Student: I want to learn what makes a nanobody better against CopC, the copper-binding protein from Acinetobacter apis. Here are the two starting sequences, each numbered straight along its chain.

Target, possibly one domain of the full protein: MLLIQKSFKKRRHVMLFISLIMASVSTFAHVHLASATPYANSFLNQQPQKITLHFSSDVVLTNVKLLNEEGHDIKLNHAFNHDLKKTFHIAVPHLNSGRYIVRLSIAEKGGHDMHSEYSFSVR

Starting nanobody: QVQLQESGGGLVQAGGSLRLSCAASGTISGFNDMGWYRQAPGKERELVAGISTVGRTNYADSVKGRFTISRDNAKNTVYLQMNSLKPEDTAVYYCAVSGFYFSRDGSGTEYWGQGTQVTVSS

Computed backbone of the complex, before any changes:
Amino acid sequence: MLLIQKSFKKRRHVMLFISLIMASVSTFAHVHLASATPYANSFLNQQPQKITLHFSSDVVLTNVKLLNEEGHDIKLNHAFNHDLKKTFHIAVPHLNSGRYIVRLSIAEKGGHDMHSEYSFSVR
Amino acid sequence: QVQLQESGGGLVQAGGSLRLSCAASGTISGFNDMGWYRQAPGKERELVAGISTVGRTNYADSVKGRFTISRDNAKNTVYLQMNSLKPEDTAVYYCAVSGFYFSRDGSGTEYWGQGTQVTVSS
């Protein structure tokens, strides 16, 4: 009887704990861009050295473009691959004063491309 | 947590106009697109219009030239000006917020409003 009760309590606590963990993971099932530096809508006093993208889960970064106000592509020296990871560092060349648009594309495993964009400014 | 509050729905005759508004409360990131979906009885939900943080717009073909989306970043509010309304525009209209471009059916949308009824009588 004691072993059976101990087994039930352990299984019930593990089942509740697993259920809570499963529910928490479900609330994060959808990927999102958690943060970026430079921050969206920020005004920088200095030339940034890189764009850093942090995602909530592992993704493939399938594309990133940097555009100036006139819509011209600023060449980024970034090699795209199929690595799944949460964090990407993209070196940027010298940027003149102005507003810049970051456009990006990601894919989850077996998923379609997802697109996002934001801006920052260099004073 | 973001909450979306829609307004501006109602009953209007064909050829009339309505302006929908949706104010977002709570923390909105600088990556969010804002937009509108609609769903008529017995039909699938469809994207009507979206607008990015940088002002890029997208419209369903059925509303191009009649509907105009805009946003006020200071108020975290998105607007849908609906002109030349048709009975086919009758639906519940949902405000939406997403960190990614909107899909046609709304999959992956992060936040939804409660919906506001638009009824266009002939």

How does the starting design sit?

Tutor: All three of its loops touch the target, mostly on β-strands. In CDR1, Phe31 lies against the target's Leu33, Ser35, Ala36, Ala40 and Tyr118. In CDR2, Ser52 hydrogen-bonds to the target's Glu117, Arg56 forms a salt bridge with that same glutamate, and Val54 rests on Glu117 and Tyr118. In CDR3, Phe100 sits among Val31, His32, Ile106, Met114, His115 and Ser116. Beside it, Gly99 makes a backbone hydrogen bond to Ser116, while Tyr101 pairs backbone to backbone with His115 and also hydrogen-bonds to Glu117. Keep in mind that the structures and the binding changes we discuss are all computed; none is measured.

Student: Start in CDR2. Is binding predicted to be gained or reduced with p.Thr53Ile+p.Arg56Ser?

Tutor: Reduced, by a wide margin, so the parent sequence stays as it is. Thr53 only grazes Glu117 and Tyr118, but Arg56 holds its salt bridge to Glu117. The model finds no reliable placement for the variant, so its new contacts can't be read. Serine carries no charge to answer the glutamate, which may be part of the cost, though the two edits aren't separated.

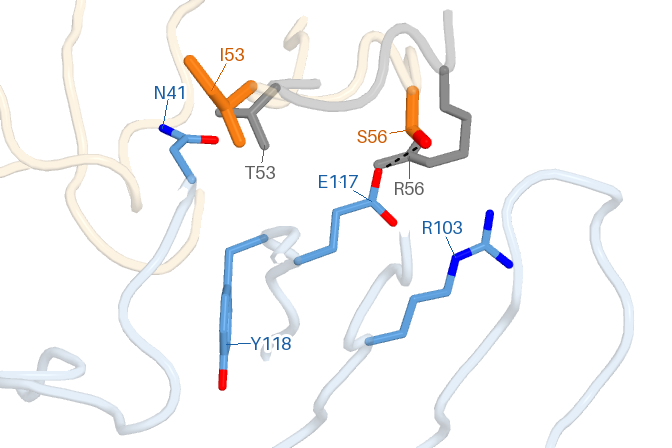
p.Thr53Ile+p.Arg56Ser, with the old side chains in gray, the new ones in orange, and the target's Asn41, Arg103, Glu117 and Tyr118 in blue. Throughout, dashed lines are the polar contacts of just the one model drawn; the discussion ignores those that don't recur across predictions.

Student: Does the p.Phe31Tyr+p.Gly99Arg variant bind the target less well than the parent sequence, by prediction?

Tutor: Yes, much less well, and neither edit is kept. Phe31 sits in a largely nonpolar patch, and Gly99 offers only its backbone, to Ser116. The model can't place this variant dependably either. Arginine is far larger than glycine and charged, so it may crowd that spot, but the pair leaves the blame unassigned.

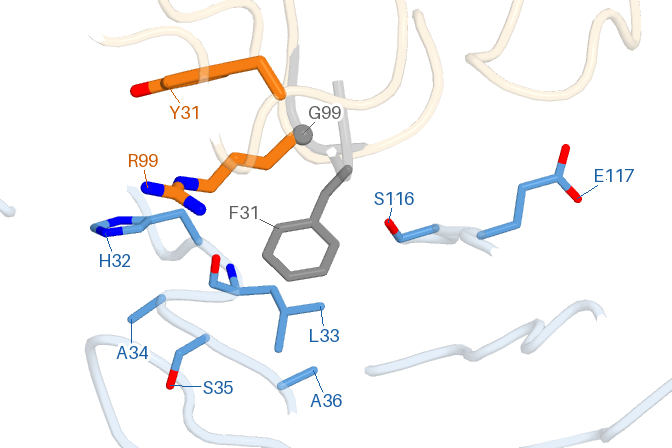
p.Phe31Tyr+p.Gly99Arg laid onto the earlier design's pose, near the target's His32, Leu33, Ala34, Ser35, Ala36, Ser116 and Glu117.

Student: Can I order p.Val54Tyr without worrying about losing binding?

Tutor: No, binding is expected to drop sharply, and Val54 remains. In CDR2, this valine lies against the target's Glu117 and Tyr118. With tyrosine there, the model no longer settles on a pose. This is a lone edit, so the predicted loss belongs to it; the likeliest reason is that the ring is too big for a space that suits valine.

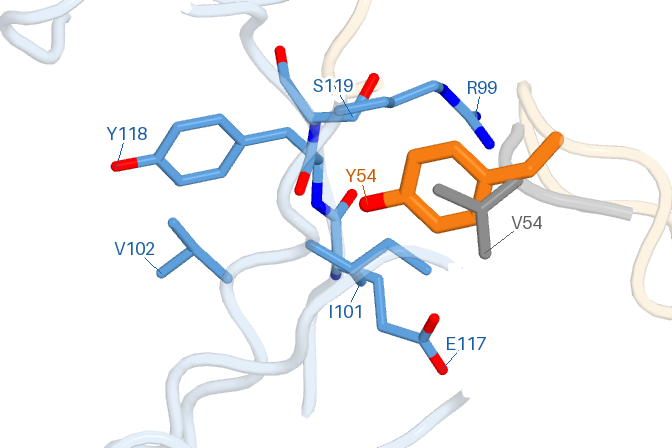
p.Val54Tyr, with the target's Arg99, Ile101, Val102, Glu117, Tyr118 and Ser119.

Student: Report the expected binding outcome of p.Gly108Leu relative to the parent sequence.

Tutor: Likely impaired, and heavily, so Gly108 stays. This CDR3 glycine does no more than brush the target's His30, so there is little contact to lose. Yet the leucine variant has no dependable pose. Perhaps the added bulk disturbs the loop, but the contacts themselves don't explain it.

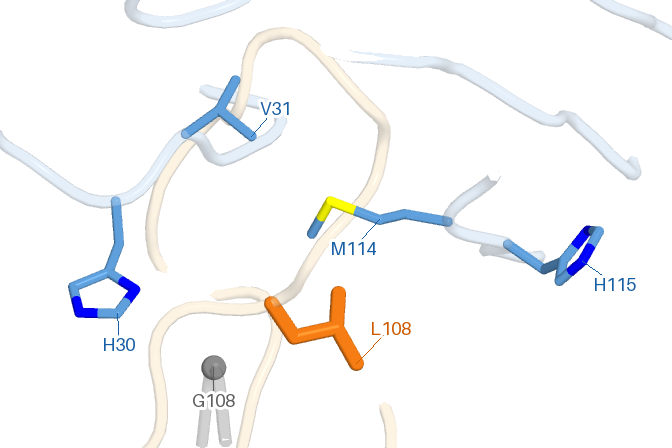
p.Gly108Leu laid onto the earlier design's pose, near the target's His30, Val31, Met114 and His115.

Student: Same position, different side chain. Is binding predicted to be gained or reduced with p.Gly108Tyr?

Tutor: Reduced, again by a large amount, and the parent sequence is unchanged. The glycine's faint touch on His30 gives way to a variant the model can't place with confidence. Leucine is greasy and tyrosine is aromatic with a hydroxyl, so what they share is size, and that fits the idea that bulk is the trouble here.

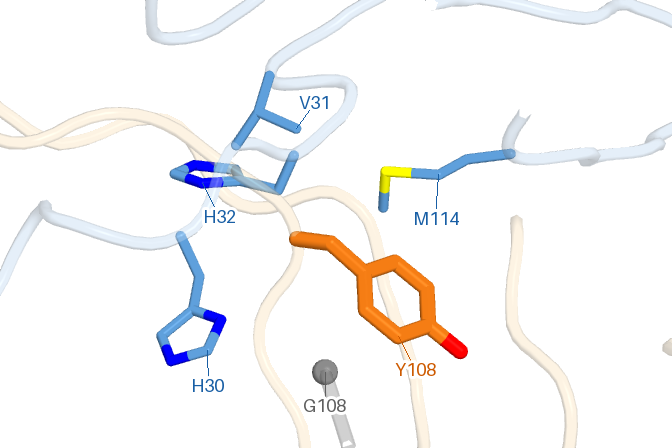
p.Gly108Tyr laid onto the earlier design's pose, near the target's His30, Val31, His32 and Met114.

Student: Does the p.Phe100Trp variant bind the target less well than the parent sequence, by prediction?

Tutor: No, it is predicted to bind far better, and Trp100 joins the parent sequence. In CDR3, the tryptophan keeps every neighbor the phenylalanine had and adds the target's Phe55 and Leu104. Its side chain also hydrogen-bonds to the backbone of Val31. Nearby, Val54 now reaches Ile101 and Ser119. A larger aromatic side chain with a polar NH plausibly accounts for the gain.

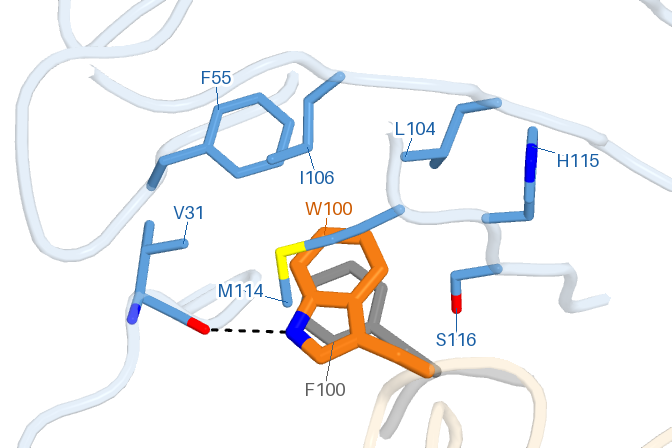
p.Phe100Trp, with the target's Val31, Phe55, Leu104, Ile106, Met114, His115 and Ser116.

Student: Can I order p.Val54Ser+p.Gly99Pro+p.Trp100Phe without worrying about losing binding?

Tutor: No, binding likely drops a great deal, and all three edits are left out. They would replace Val54's nonpolar contacts, Gly99's backbone bond to Ser116 and the new tryptophan's broad contact. The model gives no trustworthy pose. Going back to phenylalanine gives up size and a hydrogen bond, which probably hurts, but the shares of the other two can't be told apart.

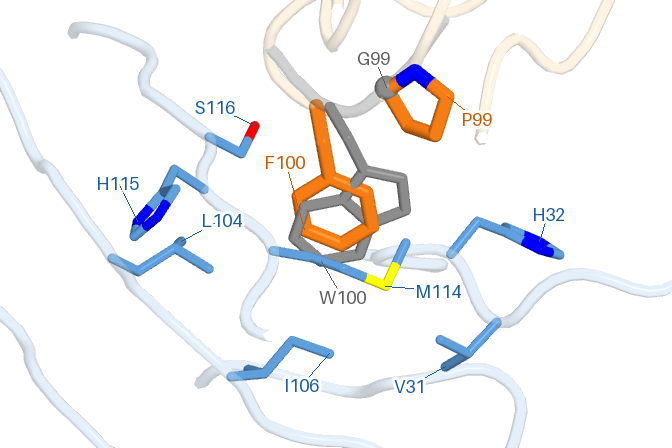
p.Gly99Pro and p.Trp100Phe laid onto the earlier design's pose, near the target's Val31, His32, Leu104, Ile106, Met114, His115 and Ser116.

Student: Report the expected binding outcome of p.Asn32Ser+p.Thr53Ser+p.Tyr101Leu relative to the parent sequence.

Tutor: Likely improved, and all three edits are carried forward. Position 32 has no lasting contact before or after. Ser53 gains a side-chain hydrogen bond to the backbone of Glu117. Leu101 keeps the backbone pairing with His115 but gives up Tyr101's contacts with Ser116 and Glu117, including a hydrogen bond, and Arg56 lies less closely on Glu117. With losses on one side and a single gain on the other, the contacts don't really explain the improvement, and no one edit can claim it.

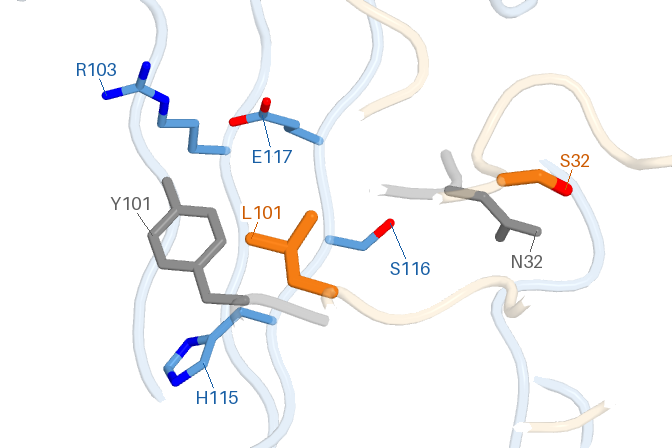
p.Asn32Ser and p.Tyr101Leu, with the target's Arg103, His115, Ser116 and Glu117.

Student: Is binding predicted to be gained or reduced with p.Gly30Leu+p.Phe31Thr+p.Ser52Ile?

Tutor: Reduced, by a wide margin, so the parent sequence holds. Gly30 only skims Ala40, Asn41 and Tyr118, but Phe31 covers the nonpolar patch and Ser52 hydrogen-bonds to Glu117. The variant has no settled pose. Threonine is much smaller than phenylalanine, and isoleucine can't hydrogen-bond through its side chain; either could contribute, and the test doesn't say which.

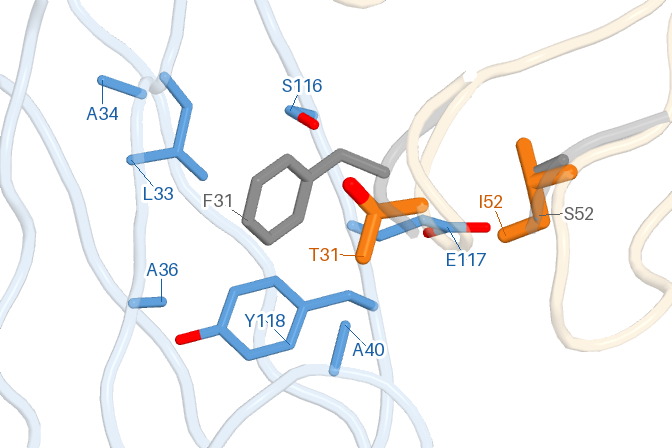
p.Phe31Thr and p.Ser52Ile laid onto the earlier design's pose, near the target's Leu33, Ala34, Ala36, Ala40, Ser116, Glu117 and Tyr118.

Student: Does the p.Gly30Val+p.Ser53Ala variant bind the target less well than the parent sequence, by prediction?

Tutor: No, it is predicted to bind better, and both edits are kept. Val30 now rests against the target's Ala40, a match of small nonpolar groups that may help. Ala53 loses the serine's hydrogen bond and merely grazes Glu117. The whole pose shifts too: Phe31 leaves Ala40, and Gly99 loses its backbone bond to Ser116. The credit stays shared.

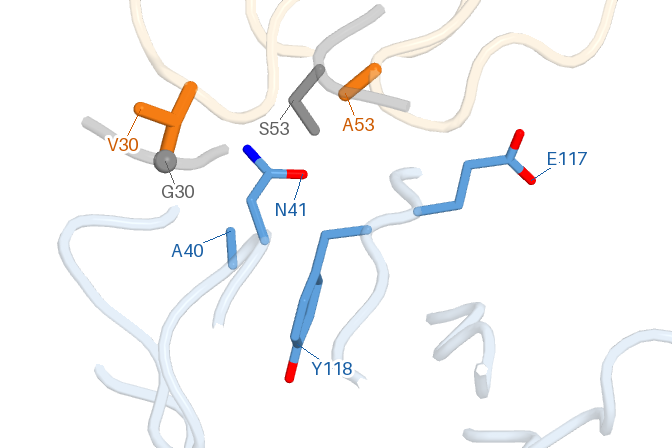
p.Gly30Val+p.Ser53Ala, with the target's Ala40, Asn41, Glu117 and Tyr118.

Student: Can I order p.Phe31Ile+p.Val54Ile+p.Arg56Ser without worrying about losing binding?

Tutor: No, binding likely falls steeply, and none of the three is adopted. In the parent sequence, Val54 also makes a backbone hydrogen bond to Arg99, and Arg56 lies along Arg103, a like charge, while bridging to Glu117. Here the pose is readable but shifted. Ile31 and Ser56 have no lasting contact, and Ile54 loses the backbone bond plus Tyr118 and Ser119. New contacts from Ser29 and Val30 to Leu33, and from Val30 to Tyr118, evidently don't make up for that. Losing an aromatic ring and a charge together is a plausible cause.

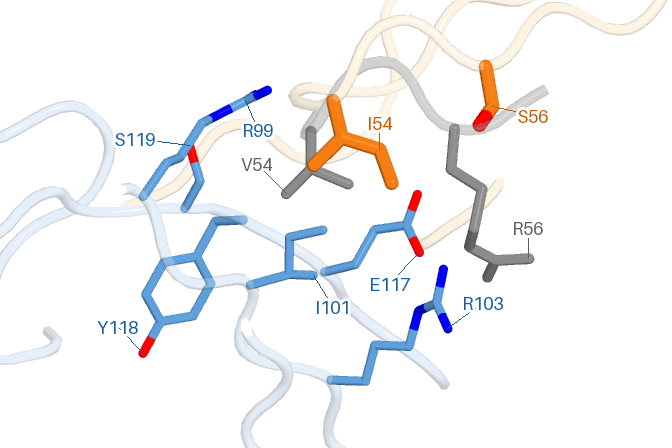
p.Val54Ile and p.Arg56Ser, with the target's Arg99, Ile101, Arg103, Glu117, Tyr118 and Ser119.

Student: Report the expected binding outcome of p.Glu110Asp relative to the parent sequence.

Tutor: Likely comparable, so the parent sequence keeps Glu110. This CDR3 glutamate has no steady contact with the target, and the aspartate just grazes His30. The charge is the same and little touches the target either way, which fits a flat result.

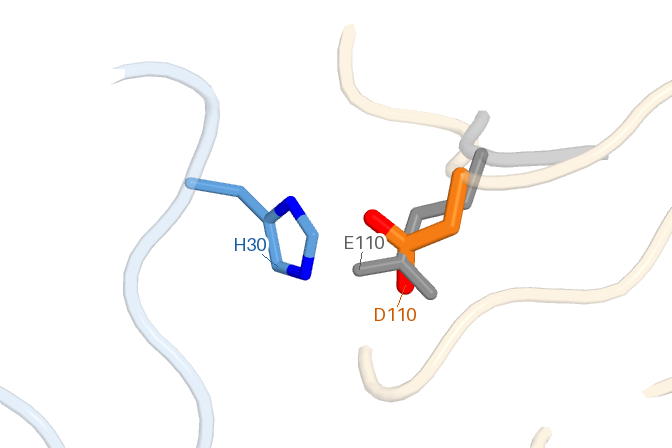
p.Glu110Asp, with the target's His30.

Student: Is binding predicted to be gained or reduced with p.Val30Asn+p.Ser52Thr+p.Val54Met?

Tutor: Reduced, by a large amount, and the three edits are dropped. Asn30 only skims Ala40 and Asn41, Thr52 loses the hydrogen bond to Glu117, and Met54 keeps its neighbors but not the backbone bond to Arg99. The pose shifts, so Arg56 leaves Arg103, while Phe31 regains Ala40 and Gly99 regains its bond to Ser116. The lost hydrogen bonds may weigh most, though nothing here separates the edits.

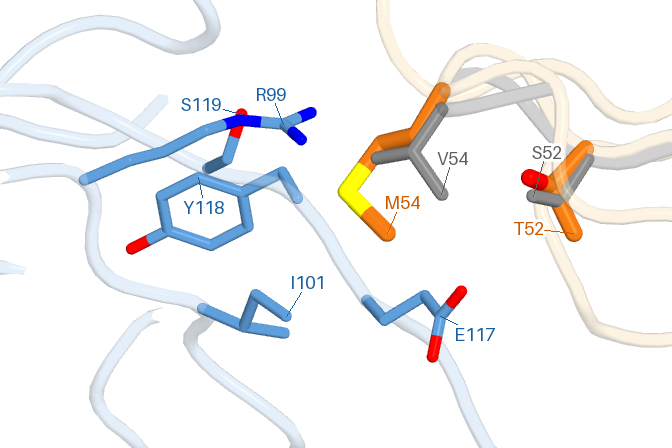
p.Ser52Thr and p.Val54Met, with the old binder laid onto the new pose beside the target's Arg99, Ile101, Glu117, Tyr118 and Ser119.

Student: Does the p.Val54Pro variant bind the target less well than the parent sequence, by prediction?

Tutor: No, about equally well, and with no gain Val54 stays. Despite a shift in pose, Pro54 keeps the backbone hydrogen bond to Arg99 and still touches Ile101, Glu117 and Tyr118, losing only Ser119. Leu101 picks up a contact with Glu117. Proline is compact and nonpolar like valine, which probably explains why so much survives.

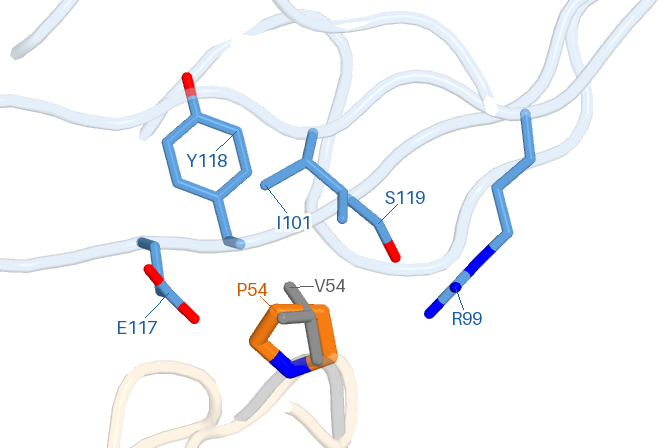
p.Val54Pro, with the target's Arg99, Ile101, Glu117, Tyr118 and Ser119.

Student: Can I order p.Phe31Leu+p.Arg56Phe without worrying about losing binding?

Tutor: No, a large drop is expected, and both original residues remain. The edits remove Phe31's ring from the patch around Leu33, Ser35, Ala36 and Tyr118, and Arg56's charge from Glu117. The model can't place the variant reliably. Phenylalanine can't form a salt bridge, which may matter, but this pair alone doesn't show which edit does the harm.

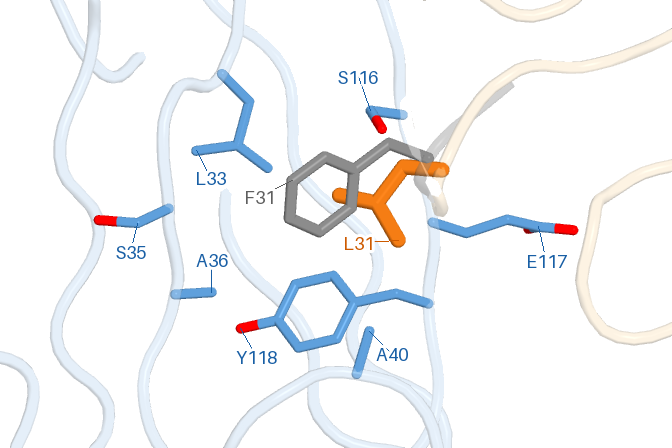
p.Phe31Leu laid onto the earlier design's pose, near the target's Leu33, Ser35, Ala36, Ala40, Ser116, Glu117 and Tyr118.

Student: Report the expected binding outcome of p.Ser52Pro relative to the parent sequence.

Tutor: Likely impaired, and severely, so Ser52 stays. This CDR2 serine touches and hydrogen-bonds to the target's Glu117. Proline has no hydroxyl to do the same, a reasonable explanation, although the variant's pose is too uncertain to show what replaces the bond. As a single edit, it does tie the predicted loss to this position.

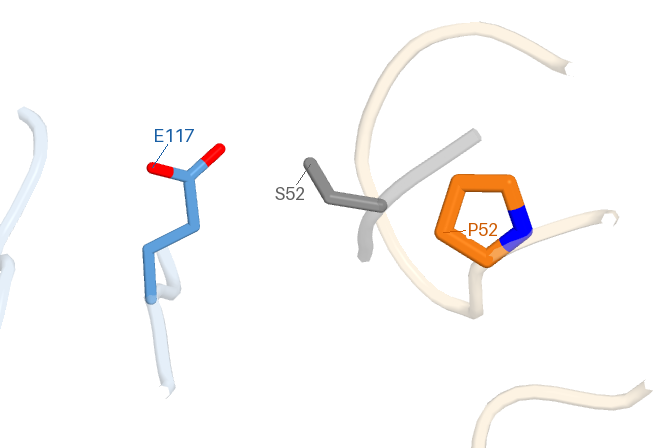
p.Ser52Pro, with the target's Glu117.

Student: Is binding predicted to be gained or reduced with p.Phe31Leu on its own?

Tutor: Reduced, by a wide margin, and Phe31 is retained. The pose is readable this time: it shifts, and Leu31 has no lasting contact with the target. Val30 gains Leu33, Ser32 hydrogen-bonds through its side chain to the backbone of Glu117, and Gly99 regains its bond to Ser116, but Arg56 leaves Arg103. The leucine is nonpolar too, so the loss suggests that the patch needs the larger, aromatic side chain.

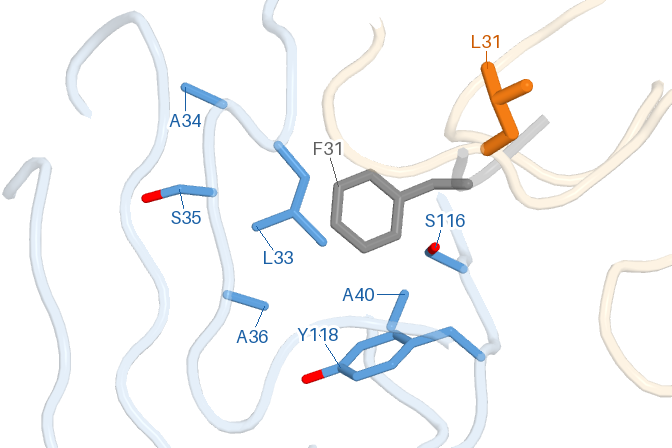
p.Phe31Leu, with the target's Leu33, Ala34, Ser35, Ala36, Ala40, Ser116 and Tyr118.

Student: So which design comes out on top?

Tutor: The parent sequence as it now stands, carrying Val30, Ser32, Ala53, Trp100 and Leu101. It is predicted to bind far better than the starting design, with a confidently modelled interface.

Best design: QVQLQESGGGLVQAGGSLRLSCAASGTISVFSDMGWYRQAPGKERELVAGISAVGRTNYADSVKGRFTISRDNAKNTVYLQMNSLKPEDTAVYYCAVSGWLFSRDGSGTEYWGQGTQVTVSS

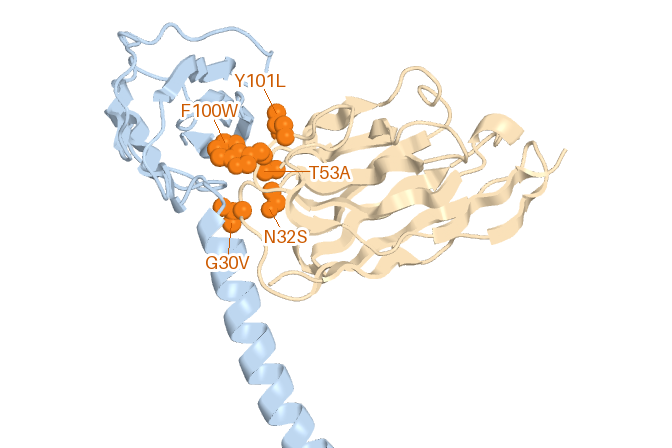
The whole final complex, with the target in pale blue, the binder in pale orange, and the side chains that differ from the start as orange spheres.

Student: What does this target want from a binder?

Tutor: The predictions favor a large aromatic at 100, where tryptophan clearly beats phenylalanine among Val31, Phe55, Ile106 and Met114. They favor phenylalanine at 31, since leucine alone is costly and tyrosine, threonine and isoleucine all appear in losing combinations. Around Glu117, they favor serine at 52, where proline alone fails, and probably arginine at 56, though its replacements are only ever tested alongside other edits.

At 54, choose something compact and nonpolar: valine and proline look equivalent, tyrosine fails, and serine, isoleucine and methionine are unproven because they come only in losing groups. Valine at 30 and leucine at 101 belong to improved combinations, so favor them with some doubt. Position 53 seems tolerant of small residues.

Avoid bulk at Gly108, where both leucine and tyrosine fail. Be wary of replacing Gly99 as well, though arginine and proline there are never tested alone. And don't just count hydrogen bonds: Gly99's bond to Ser116 is absent from the best design and present in some much weaker ones.